The starting design is a 64-residue minibinder, and its target is a Roadblock/LAMTOR2 domain-containing protein from Flavobacteriales.

Target sequence: MVDLNILVAETGADSGLIFSIDGILIESYNLEYDGNVAAMIGMILKMSLELSEDLNKGDLKQLMIKNCDGIVVANKDHNDNCIALLSKDLSKMGLLLRKMDTIFNN

Starting binder sequence: SRRRRRRRLVERTRTVNLGGRPVRITLRAEPPDDPNAYAIAELEIALDEDGDVVTLEVYLRVAQ

The predicted pose of the binder on its target:
């Protein structure tokens, strides 16, 4: 089981959540509107899977959403269990991507 | 030499209900020029009443 408070601390993220791809929140750390965030990211993940299939690229493992105000990194496993980390600090991008790869590629 | 006339865009639109408020999400991408590159998509999020749209970049990484 992933410990969100440790994961957030190790990556320098601001917040995190564990959820199913259907948008059902399991756990959150330091996150307002956590149920709504789970629903949004779950839907974006589902749409990204469909888009990846249409682009003939294969099974989606990870997405990164960013603009000038922040970054979200989200990964899913083969059972559609998902973790997302959120940061207002774009310099954390590499650490977020690397740590999530480690968790999901074990 | 002629510029490519047609570009194939792939687009999906869905509505997610956030506490009774419908929010429209559009994800739009073009195939990357490099088959090994990340797929880059544009994410548009539209609130139901005002028509304002938030646009973000999405980078998609797939298993091979």
């Amino acid at each position: 089981m992933v410990d969100l408070n440790i994961l957030v601390a190790e990556t320098g993220a601001d917040s995190g959540l564990i959820f199913s791809i259907d948008g059902i929140l399991i756990e959150s750390y330091n996150l307002e509107y956590d149920g709504n965030v789970a629903a949004m990211i779950g839907m974006i993940l589902k749409m990204s899977l469909e888009l990846s299939e249409d682009l003939n690229k294969g099974d989606l493992k990870q997405l990164m959403i960013k603009n000038c105000d922040g970054i979200v990194v989200a990964n899913k496993d083969h059972n559609d269990n998902c973790i997302a980390l959120l940061s207002k600090d774009l310099s954390k991008m590499g650490l977020l991507l690397r740590k999530m790869d480690t968790i999901f590629n074990n | 030499s002629r510029r490519r006339r047609r570009r194939r865009l792939v687009e999906r639109t869905r509505t997610v209900n956030l506490g009774g408020r419908p929010v429209r999400i559009t994800l739009r991408a073009e195939p990357p020029d490099d088959p090994n590159a990340y797929a880059i998509a544009e994410l548009e999020i539209a609130l139901d009443e005002d028509g304002d749209v938030v646009t973000l970049e999405v980078y998609l990484r797939v298993a091979q």

All structures and binding effects here are computed rather than measured, and they could be mistaken.

The binder lays its first three strands across a target helix that presents M40, M43, I44, M47, L51 and L55. Binder R12 and R14 form salt bridges with the acidic side of that helix, at target E50 and D54. The binder's fourth strand pairs, backbone to backbone, with the target strand running from K61 to N67, and a binder loop reaches target K57. Every change is made on the binder, starting from the current lead, the best design so far.

Round 1 tries Y59H in the fourth strand, where the tyrosine shares backbone hydrogen bonds with target M64 and packs against target M64 and K66. In the Y59H variant, predicted recognition of the target is intact. Histidine keeps both kinds of contact with M64, while binder E57 takes over the packing on K66. The tyrosine ring therefore seems dispensable, but the starting design remains the lead.

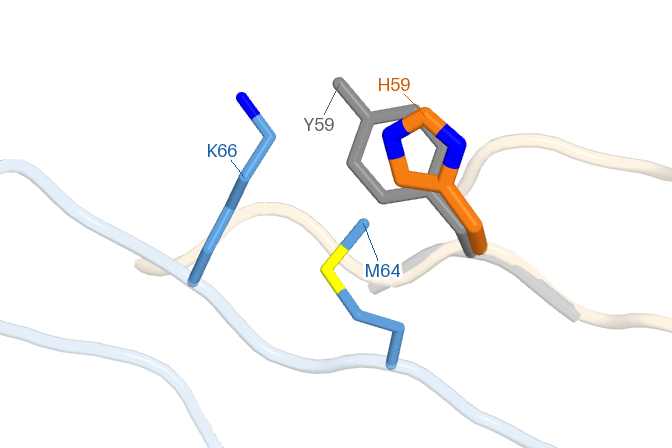
Y59H beside target M64 and K66, with the old side chain in gray, the new one in orange and target residues in blue. In every panel, a dashed line is a polar contact in that particular model; the text counts only contacts that most of the models share.

Round 2 combines E11Y and R14M in the first strand. E11 only grazes target L51, whereas R14 lies on target M43 and M47 and forms a salt bridge with target E50. Due to this pair, the modelled interaction is severely undermined. No reliable bound arrangement emerges, so there are no new contacts to read. Methionine cannot replace arginine's charge, which is a plausible cause, but the tyrosine may share the blame. Both are dropped.

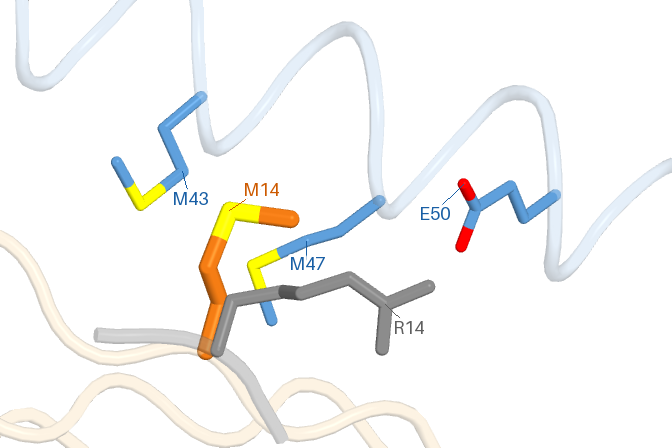
R14M with target M43, M47 and E50.

Round 3 pairs P35D with Y59V. The loop proline makes a backbone hydrogen bond to target K57, and Y59 still sits on target M64 and K66. The computed verdict on the pair is a probable improvement. V59 holds on to M64, while D35 hardly reaches K57. Nearby, binder P32, E57 and V58 gain packing on target K57, K66 and L63, respectively. Valine suits a strand, and replacing proline may let the loop settle differently, though neither change can be credited alone. Both enter the current lead.

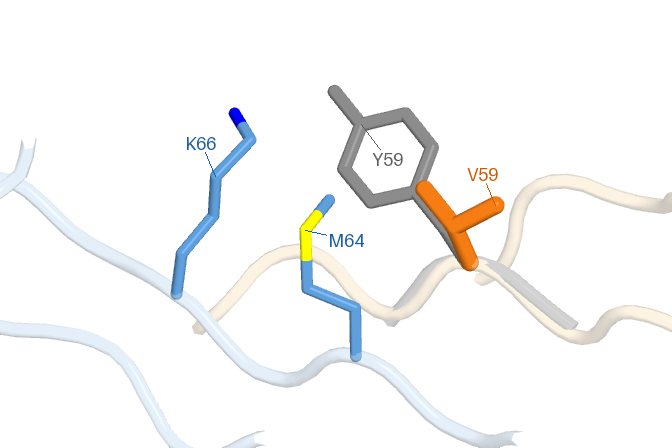
Y59V with target M64 and K66.

Round 4 tests L60F. This fourth-strand leucine sits between the target's helix and strand, touching target S48, L51, L60 and L63. With L60F on the binder, predicted affinity decreases relative to the current lead. Phenylalanine reaches target S52 and keeps the other contacts except L51. The rigid ring probably fits this recess less well than leucine does, and the leucine stays.

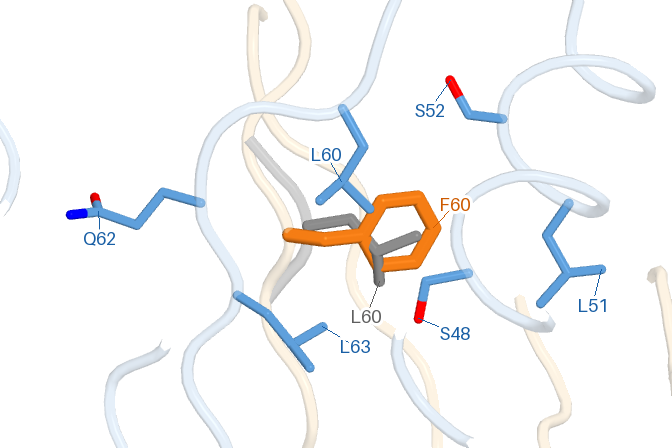
L60F among target S48, L51, S52, L60, Q62 and L63.

Round 5 makes V58Y, replacing a valine that rests on target L63 and I65 along the paired strands. Introducing V58Y into the binder sharply lowers its expected affinity. Tyrosine keeps those contacts, reaches target I44 and hydrogen-bonds to target S48. However, binder V10, R12 and L27 lose packing on target L55, E50 and S48, respectively. The large ring may wedge the sheet away from the helix, costing more than its own contacts return. It is discarded.

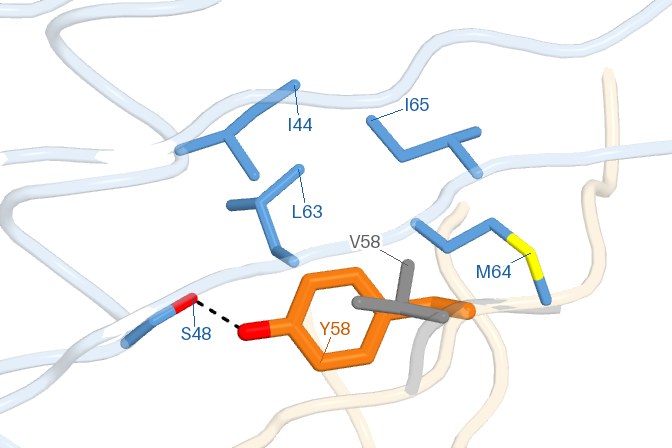
V58Y with target I44, S48, L63, M64 and I65.

Round 6 tries V23I in the second strand, where valine only brushes target M40. Per the model, binding after V23I moves neither up nor down. Isoleucine now packs on M40, as do binder L18 and I45, while binder R12 loses its packing on target E50. These shifts may offset one another, and the lead is unchanged.

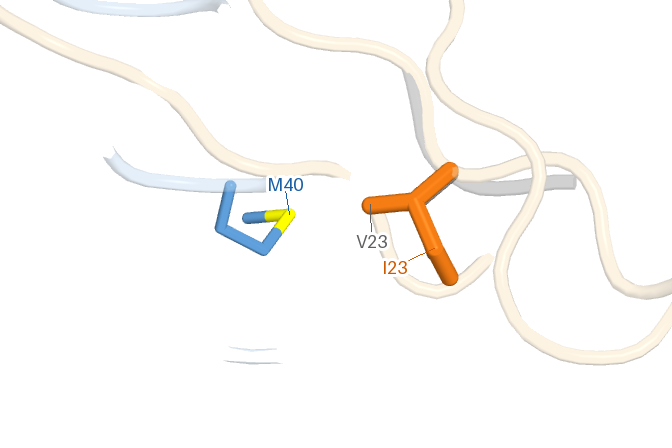
V23I beside target M40.

Round 7 tests I25T, also in the second strand. The isoleucine covers target M43, I44 and M47 on the helix face. In the I25T variant, predicted recognition of the target is poorer. Threonine touches M40, M43 and M47 but misses I44, and binder V16 comes away from target A39. A shorter, partly polar side chain likely covers this greasy patch less well, so I25 is retained.

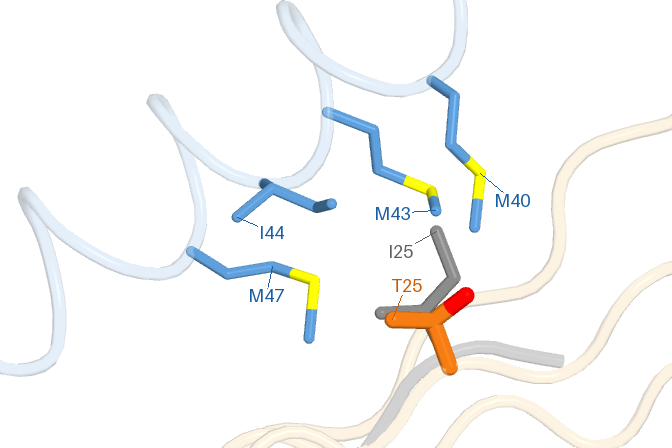
I25T against target M40, M43, I44 and M47.

Round 8 combines L18E and V58S. L18, in the first strand, touches target N36, and V58 rests on target L63 and I65. Due to these changes, the computed interaction is greatly weakened. Glutamate still reaches N36, but serine scarcely meets the target strand, and binder V16 and I25 lose target A39 and M43, respectively. Stripping hydrophobic cover from L63 and I65 is a likely cost, though the new charge at 18 could also matter. Neither is kept.

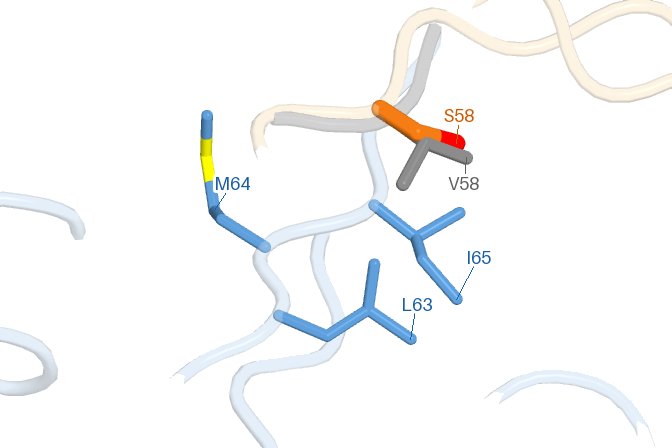
V58S with target L63, M64 and I65.

Round 9 makes V62L at the end of the fourth strand, where valine lies along the target loop from K57 to L60. The model rates V62L a probable wash. Leucine packs only on K57, and binder N36 loses its backbone hydrogen bond to that residue. Binder A63 and R12 gain packing on target D59 and L51, respectively, perhaps making up the difference. The lead keeps valine.

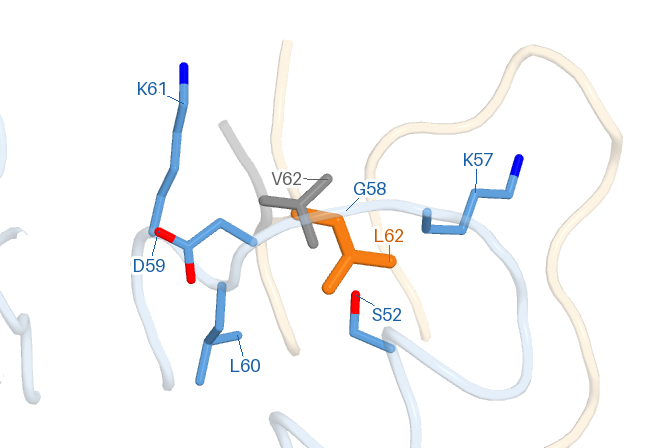
V62L with target S52, K57, G58, D59, L60 and K61.

Round 10 tries L56Q near the other end of that strand, where leucine packs on target I65, K66 and N67. With L56Q on the binder, predicted affinity falls below that of the current lead. Glutamine touches I65 and hydrogen-bonds to N67, but binder E57 loses its packing and salt bridge with K66, and binder V58 loses target L63. The long side chain may make its hydrogen bond at the expense of its neighbours' fit. It is set aside.

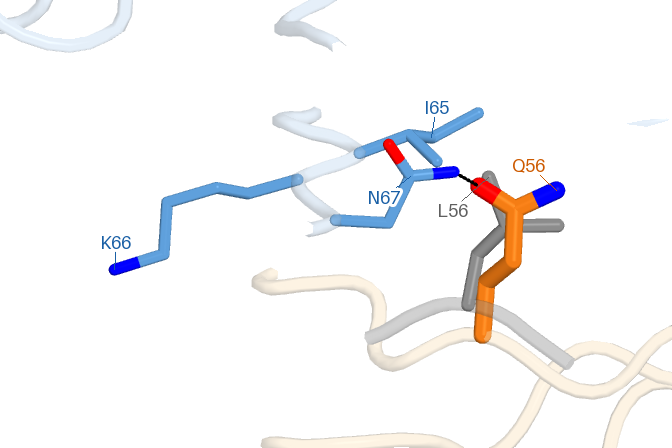
L56Q with target I65, K66 and N67.

Round 11 tests L56S, replacing the same leucine on target I65, K66 and N67. Introducing L56S raises the binder's predicted affinity. Serine also hydrogen-bonds to N67, and although binder E57 stops packing on K66, their salt bridge survives, as does the contact of binder V58 with target L63. Binder L18 and I45 also gain packing on target M40. The comparison with glutamine suggests that length matters, since a short polar group can reach N67 with less disturbance. L56S joins the current lead.

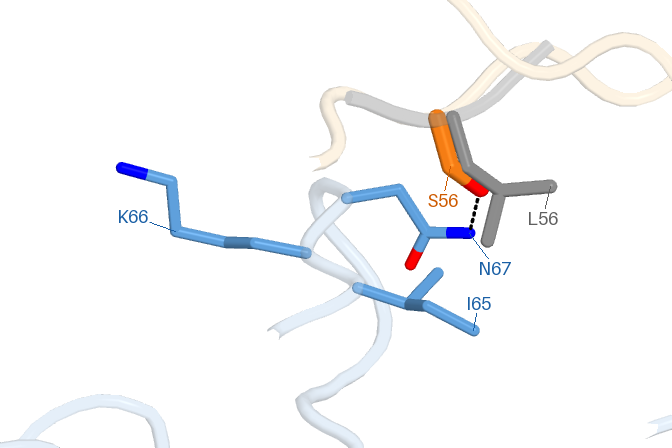
L56S with target I65, K66 and N67.

Round 12 makes P31K in the binder loop, where proline touches target L55 at the end of the helix. Per the model, binding after P31K moves upward. Lysine keeps L55 and extends to target N56, and binder D34 gains a salt bridge with target K57. The lysine forms no salt bridge with the target itself, so the benefit may come from its reach and a freer loop backbone. P31K is carried forward.

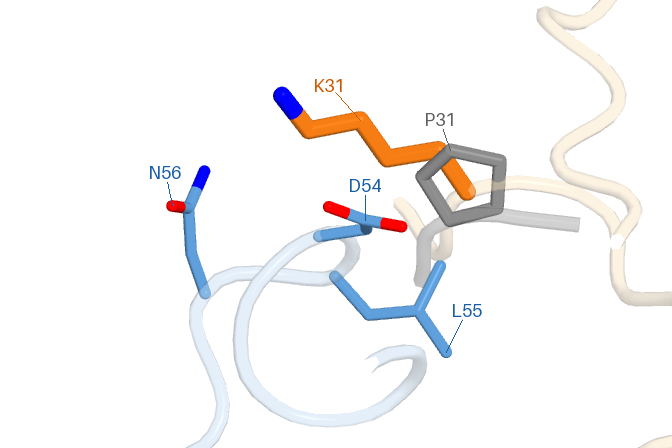
P31K with target D54, L55 and N56.

Round 13 pairs I25V with E57D. I25 covers target M43, I44 and M47, while E57 makes backbone hydrogen bonds and a salt bridge with target K66. In this variant, modelled recognition of the target is poorer. Aspartate preserves both links to K66, but valine packs only on M40 and M47, and binder V58 loses target L63. The threonine result makes lost reach at 25 the likelier cause, without clearing E57D. Both are dropped.

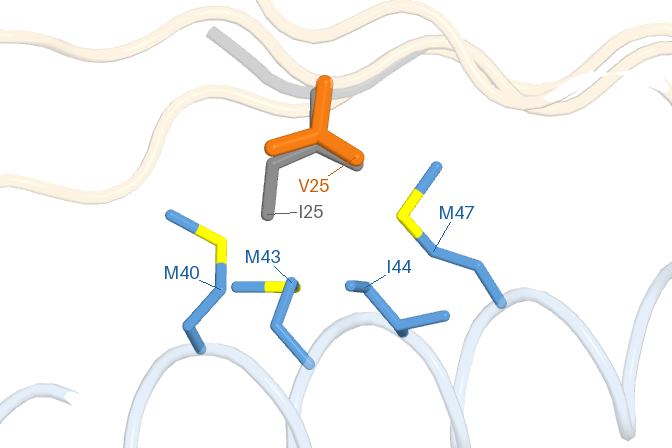
I25V against target M40, M43, I44 and M47.

Round 14 combines A41S and I45L in the third strand. A41 just skims target L51, and I45 packs on target M40. Due to this pair, the predicted interaction is badly undermined. Serine makes no lasting target contact, and leucine nearly leaves M40. Binder L18 loses M40 too, while binder P32 loses target L55 and the salt bridge from binder D34 to target K57 breaks. Such scattered losses suggest a shifted sheet, which either change could cause. The lead stays as it is.

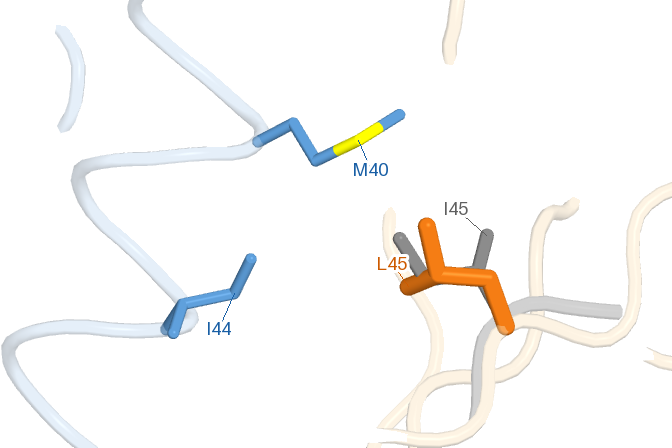
I45L with target M40 and I44.

Round 15 tries D35I, replacing a loop aspartate that makes only glancing contact with target K57. For D35I, the prediction is a probable impairment. Isoleucine is just as marginal a contact, but the neighbouring binder D34 loses its salt bridge to K57. Position 35 may act through the loop's shape or charge, since its own contacts do not explain the result. Aspartate remains.

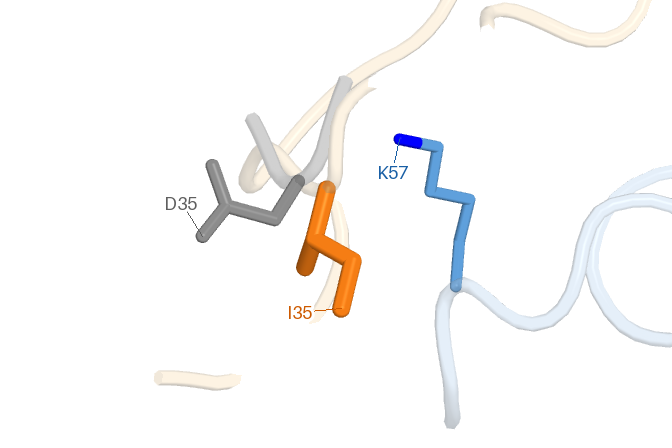
D35I beside target K57.

Round 16 tests V10I in the first strand, where valine packs on target L51, D54 and L55. With V10I on the binder, computed affinity matches that of the current lead. Isoleucine keeps L51 and D54 but misses L55, and binder R12 loses its packing on target E50. The extra methyl group seems tolerated without adding anything, so it is not adopted.

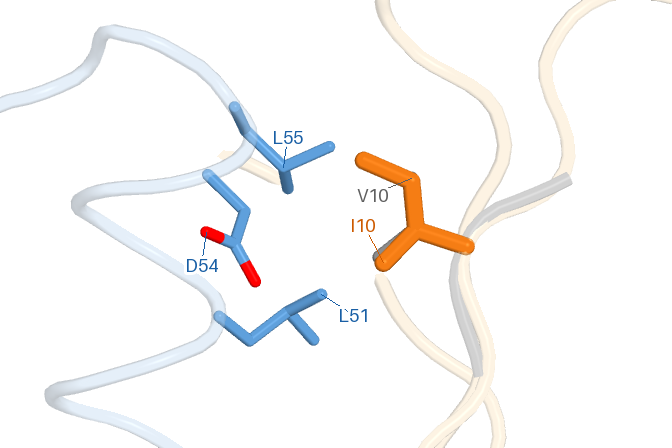
V10I with target L51, D54 and L55.

The best design overall is the lead from round 12, carrying P31K, P35D, L56S and Y59V. It is predicted to bind far better than the start, and its interface is modelled with confidence.

Final binder sequence: SRRRRRRRLVERTRTVNLGGRPVRITLRAEKPDDDNAYAIAELEIALDEDGDVVTSEVVLRVAQ

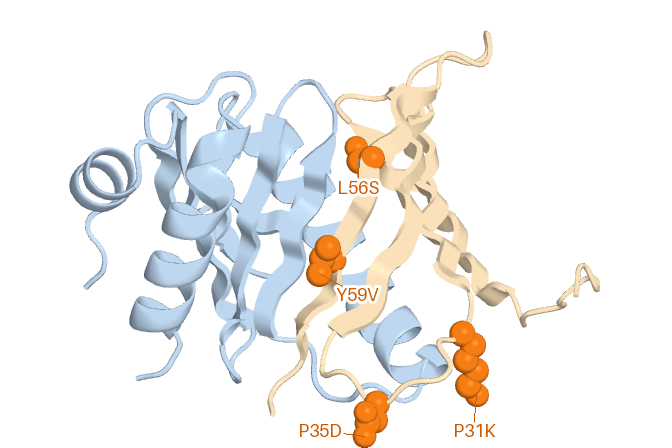
The whole final complex, with the target in pale blue, the binder in pale orange and side chains that differ from the start as orange spheres.

The predictions favor a binder that covers the target's hydrophobic helix with aliphatic side chains while pairing with its strand. Binder I25, L27 and I45 supply that cover, with valine or isoleucine at 10, and R12 and R14 meet the acids at target E50 and D54. Along the paired strand, the favored residues are a small polar serine at 56 for target N67, glutamate at 57 for target K66, valine at 58 and leucine at 60. Position 59 needs no aromatic ring, and 62 accepts valine or leucine. In the loop, the model prefers lysine at 31 and aspartate at 35, with binder D34 free to reach target K57.

The predictions argue against aromatic bulk at 58 or 60, a shorter side chain at 25, glutamine at 56 and isoleucine at 35. R14M, V58S and I45L also call for caution, though each fared badly only alongside another change. A new contact appears most useful when the contacts around it survive.